Fitting an antibody to a rhodanese domain

How do you cover a surface where acids and bases sit side by side, next to an exposed hydrophobic patch? That is the problem posed by this site on a rhodanese domain-containing protein from Bacteria candidate phyla. A charge that suits one residue may repel its neighbour.

The target: MKPKDLKSKITNKEEFILLDVREREEFEPENTIPGAQNMPMGKVFLEAAKGNLPKDKKIITICKKGGRCEIVARELEKKGYDIEHLEGGIDAWKEEAS

The starting antibody Fv: VH: EVQLQESGAELMKPGASVKISCKATGYIFTEAYMEWIKQRPGHSLEWIGEIRPRSGKTYYNEKVKGKVTFTADASSNTAYMQLSSLTSEDSAVYYCARNYSDDIYWGQGTTLTVSS VL: DIELTQSPATLSVTPGDSVSLSCRASQSIGMDVHWYQQKSHESPRLLIKYAFALESGIPSRFSGSGSGTDFTLSINSVETEDFGVYFCQQVLKKPSTFGGGTKLDIK

In silico complex, binder last:
């Protein structure tokens, strides 16, 4: 989804899980999208394999430039998750004017 | 399709400055990063830094601080790297690479030779 | 800066052999490594993103694995077009850094 689509979901108070798949050292509450939980890409794959991620909730993945989160979304979609990524990542989110 | 056309080979004297260009086509220039990479003969690749053409924001490898300046011209879809105070250590192939959400496309490289 | 150590420096093989190329990081970088192939007088070609994700158009005989500090590029049944130099790149921390390369030679 594009940054404007995510902004609409947040504004409309839609329910979803927001995963920041960056490494722990990249993550600060101030440098992510409000409501995001940090779960690095490798840990996302591990927790999915354990059955610890919900399949009955929308998951939106974010990262810095959109690459890591796209890979996570693509791989978990193959496993039946309701998941998509933020196109362009946090960098594109910060550039969204409205 | 993405294309990056770098400027032609340069032969320069020590102490001069040079400006290498990278003309981009096939994508929206302001929606990606432009990265610059150096490769000396027989050596590995060295990441020089990046520019975000939309904002003009740059990041430079500390090893090139004061040597290199990036600019971008959205009206011509061209990124530039200027190297100053050239020495023989600056002799290398210089690549531009477009990074669009970790989709990375490399230019053909510009060979810079600095000799006295 | 994060240092990447590639081994071996040179690997001589016959077409049809299977090989593994090593990249070791000086500190944990999660899965934030890319692999490139570079042939003589050519630009690097991206093979694998983020340790395992094969790029579009790259043959399935290429695969990548690892996390943390130890990463492997594997080529199952090397073909003649695979000879060249292979680089790993860490993309976690700026400045991004490359390994010294592994040269894959015929015999």

Every structure here is computed, and every shift in binding reflects how a predictive model scores that variant's interface, with nothing measured. Numbering runs sequentially along each chain. HC and LC mark the antibody's heavy and light chains, and residues without a prefix belong to the target. We compare each design with the incumbent, the best so far, beginning with the starting Fv.

We begin in CDR-L1 with LC M31S, which ranks far worse. The methionine lies against M41 and F45, and with serine the model cannot place the antibody reliably. A small polar side chain probably leaves that hydrophobic patch poorly covered.

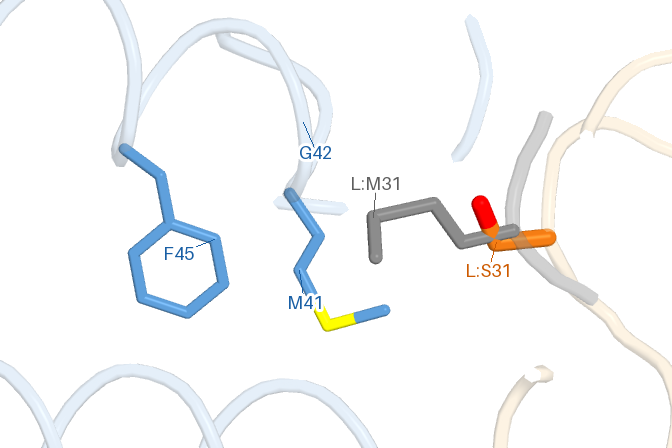
LC M31S beside M41, G42 and F45, with the old side chain gray, the new one orange and target residues blue. The close-ups each come from a single predicted structure, whose polar contacts are dashed; the text goes by what most predictions agree on, which may be fewer bonds.

Next come HC R54P in CDR-H2 and HC S101N in CDR-H3, together predicted to be advantageous. Proline gives up a salt bridge to E95 and only grazes it. Asparagine trades serine's hydrogen bond to the K65 backbone, and its contact with G66, for a bond to the G88 backbone. The longer reach may help, though we cannot divide the credit. Both changes enter the incumbent.

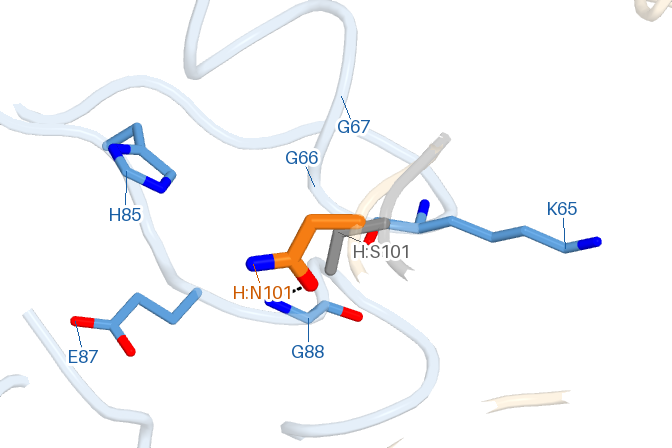
HC S101N near K65, G66, G67, H85, E87 and G88.

Pairing HC Y33N with LC Y50E is expected to reduce affinity sharply. The HC tyrosine, in CDR-H1, rests on K65 and hydrogen-bonds to D91, while the LC tyrosine, in CDR-L2, covers M41, G67, R68 and I71. No dependable pose remains, plausibly because both broad rings are gone.

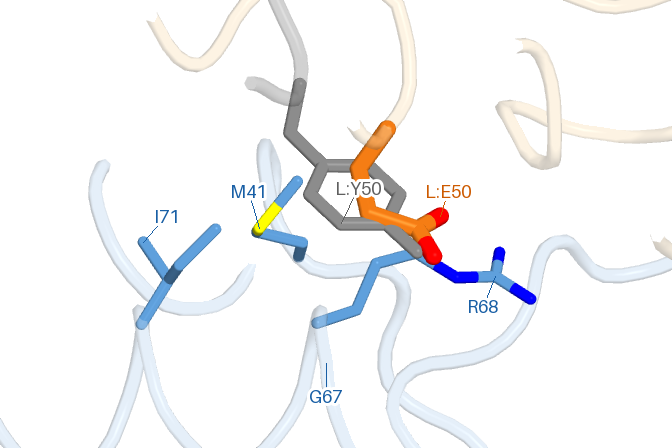
LC Y50E near M41, G67, R68 and I71.

LC K94E, in CDR-L3, outperforms the incumbent in silico. The lysine sits close to K65, whereas the glutamate makes no lasting contact, so the likely benefit is relief from repulsion. Elsewhere, HC E31 gains a salt bridge to K2, and HC Y33 moves its hydrogen bond from D91 to E95. We keep the change.

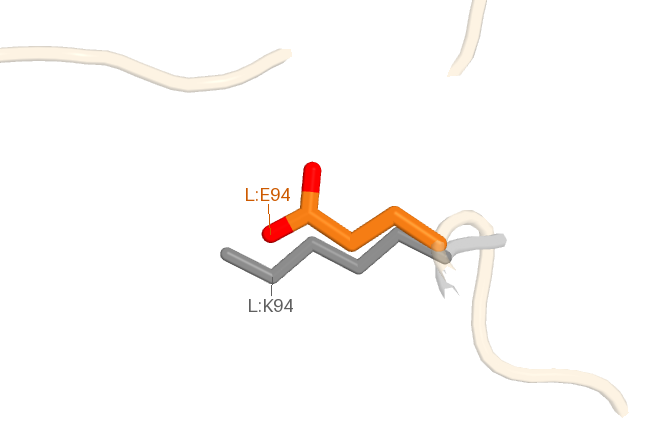
LC K94E, with no target residue close enough to draw.

With HC S55R, in CDR-H2, the design is inferior by the score. Arginine, like serine, merely brushes E95. Meanwhile HC R52 loses its salt bridge to E95, and both it and HC Y33 stop packing on D91. In this setting, the arginine seems to disturb its neighbours without adding a contact of its own.

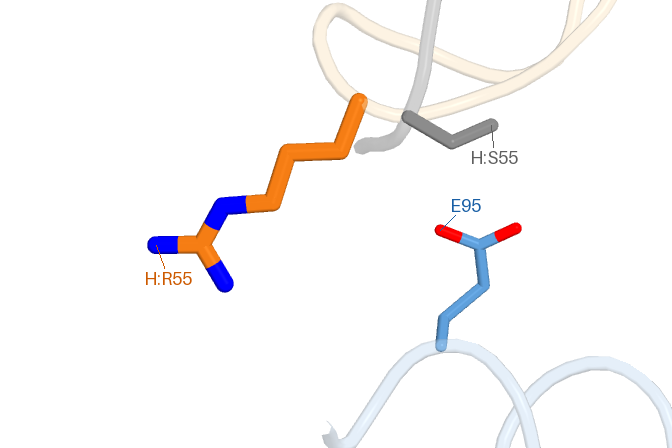
HC S55R beside E95.

The combination of HC R52N, LC D32E and LC Y50G underperforms badly, leaving the binding mode uncertain. HC R52 normally pairs with D91 and E95, and LC D32, in CDR-L1, with R68. Asparagine lacks the charge, glutamate lengthens the acid, and glycine strips away the ring over I71. Any of these could contribute.

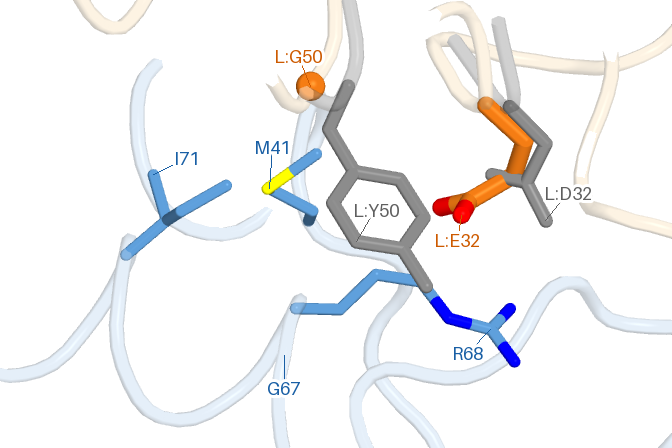
LC D32E and LC Y50G near M41, G67, R68 and I71.

Now take HC Y33L with HC R52I, a pair predicted to be very damaging. Leucine still touches K65 but loses tyrosine's contacts with D91 and E95. Isoleucine cannot form arginine's salt bridges, and HC E35 also loses its bridge to K65. Purely hydrocarbon side chains appear ill suited to this charged corner.

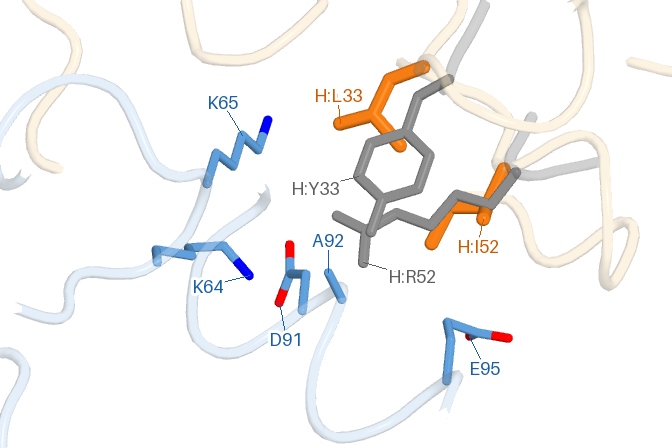
HC Y33L and HC R52I near K64, K65, D91, A92 and E95.

LC D32Y together with the framework change LC K49E ranks much worse, with no trustworthy pose. A bulky ring replaces the acid paired with R68, and an acid replaces a lysine at the fringe of E70 and I71. Crowding or repulsion could be responsible.

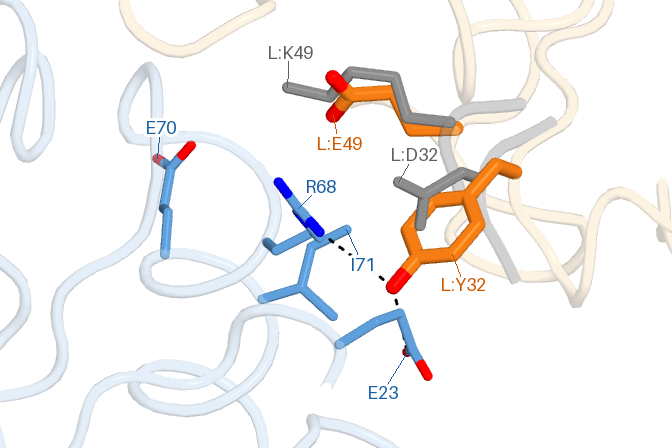
LC D32Y and LC K49E near E23, R68, E70 and I71.

HC E50Q, HC Y100F and LC L92M together are far inferior by the score, and the model settles on no arrangement. Glutamine removes the CDR-H2 charge that pairs with K65, phenylalanine removes the CDR-H3 hydroxyl that bonds to E87, and methionine replaces a CDR-L3 leucine lying against E23 and E26. The polar losses are plausible causes, but neither is isolated.

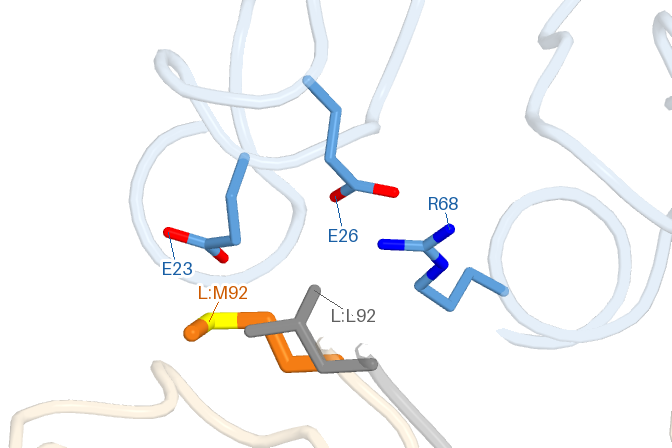
LC L92M near E23, E26 and R68.

Then we have HC P53I, HC S55R and LC D32T, jointly expected to enhance affinity. HC position 53 makes no steady contact before or after. This time HC R55 hydrogen-bonds to the E95 backbone and packs against E95 and S98, perhaps because replacing the nearby proline lets the loop adjust. Threonine stays against R68, giving up the salt bridge but also escaping repulsion from E23 and E26. HC R52 again loses its bridge to E95, so that loss need not be decisive. All three changes join the incumbent.

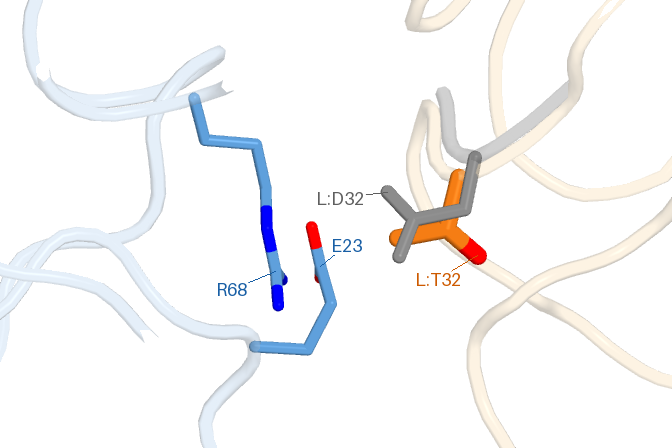
LC D32T beside E23 and R68.

HC Y100N with LC A53I underperforms by a wide margin and yields no convincing complex. The tyrosine both packs on and bonds to E87, which asparagine may be too short to do. In CDR-L2, isoleucine may crowd the spot where alanine meets I71.

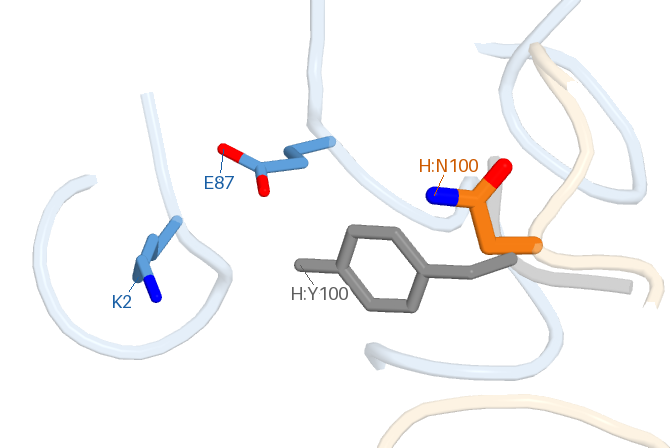
HC Y100N, laid onto the earlier design's pose, near K2 and E87.

For HC R52Y plus LC L92K, the prediction is severe damage, with no reliable pose. Tyrosine relieves the like-charge contact with K64 and K65 but forfeits the salt bridge to D91. Lysine might be expected to suit E23 and E26, where leucine packs, yet charge matching on paper does not carry this pair.

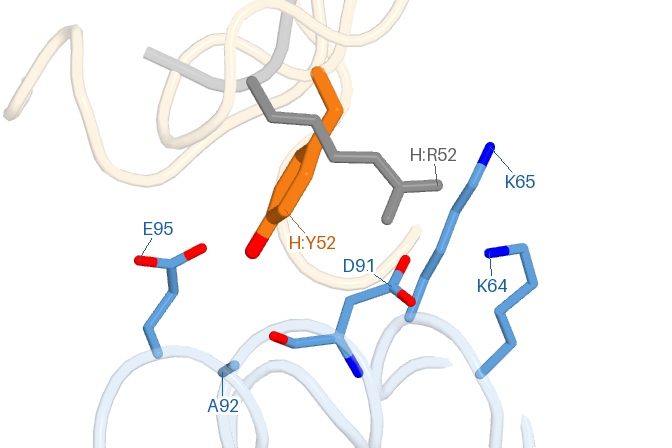
HC R52Y near K64, K65, D91, A92 and E95.

HC Y33E with HC P54K ranks far below the incumbent. Glutamate forms a salt bridge to K65 but brings its charge close to D91 and gives up the bond to E95. Lysine scarcely reaches E95, where proline had come to pack, and HC Y100 loses hold of E87. The new bridge apparently cannot repay these losses.

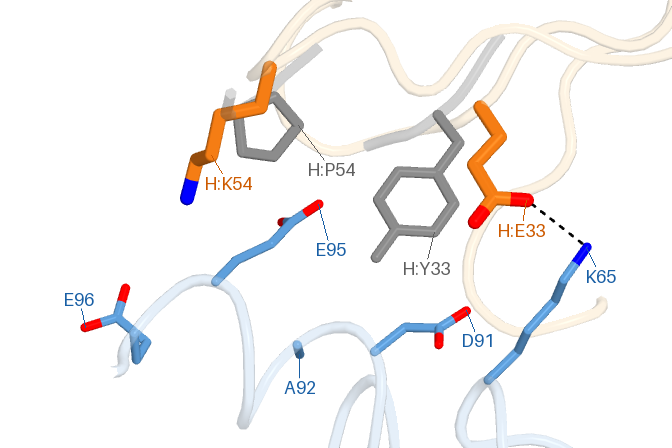
HC Y33E and HC P54K near K65, D91, A92, E95 and E96.

On its own, HC Y33D is expected to reduce affinity. Aspartate likewise pairs with K65 while sitting uncomfortably near D91. The ring's packing disappears, as does the bridge from HC E35 to K65, so one ion pair effectively replaces another.

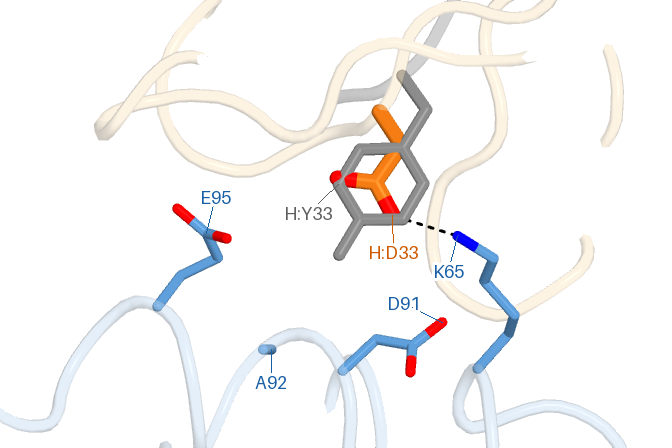
HC Y33D near K65, D91, A92 and E95.

HC Y33T, also alone, is greatly inferior by the score. Threonine hardly reaches K65 and no longer engages D91 or E95. HC E35 and HC D102 lose their K65 contacts too, suggesting that the ring helps organize its neighbours.

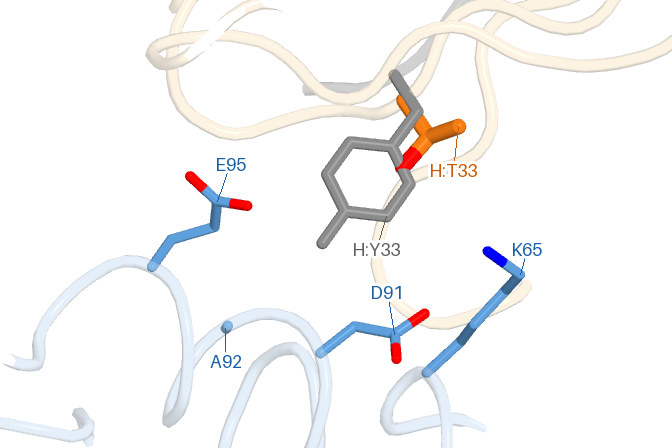
HC Y33T near K65, D91, A92 and E95.

HC Y33N with LC M31L is predicted to be heavily damaging. Leucine preserves methionine's contact with M41, while asparagine only skims K65 and D91. HC R55 gains a salt bridge to E95, but HC E35 loses its own to K65. Given the single changes at HC 33, the missing ring is the likelier cause.

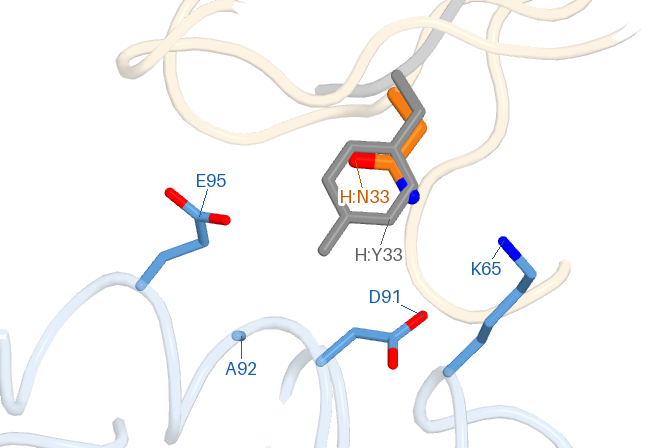
HC Y33N near K65, D91, A92 and E95.

The best design overall therefore carries HC P53I, R54P, S55R and S101N, with LC D32T and K94E. It ranks far better than the start, and its interface is predicted with confidence.

Its sequence: VH: EVQLQESGAELMKPGASVKISCKATGYIFTEAYMEWIKQRPGHSLEWIGEIRIPRGKTYYNEKVKGKVTFTADASSNTAYMQLSSLTSEDSAVYYCARNYNDDIYWGQGTTLTVSS VL: DIELTQSPATLSVTPGDSVSLSCRASQSIGMTVHWYQQKSHESPRLLIKYAFALESGIPSRFSGSGSGTDFTLSINSVETEDFGVYFCQQVLKEPSTFGGGTKLDIK

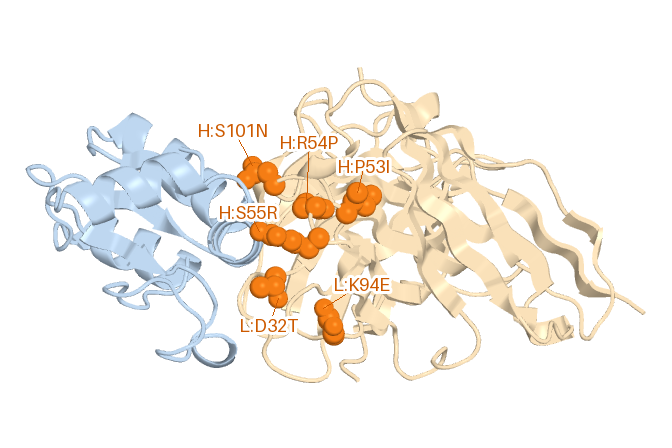
The final complex, with the target pale blue, the antibody pale orange and side chains that differ from the start as orange spheres.

So what does this target want? The predictions favor a tyrosine at HC 33 spanning K65, D91 and E95, with acids at HC 35 and 50 pairing with K65 and an arginine at HC 52 facing D91. The favored design adds HC R55 against E95, HC Y100 against E87, and HC N101 and D102 bonding to the backbone at G88 and G67. Over M41, F45 and I71 it places hydrophobic and aromatic side chains, LC M31, Y50, F52 and A53, with a neutral LC T32 beside R68. Many of these preferences rest on grouped changes or modelled contacts alone. The clearest predicted warnings are against trading the HC 33 ring for a short side chain, making LC 31 small and polar, and leaving a positive charge at LC 94 near the target's lysines.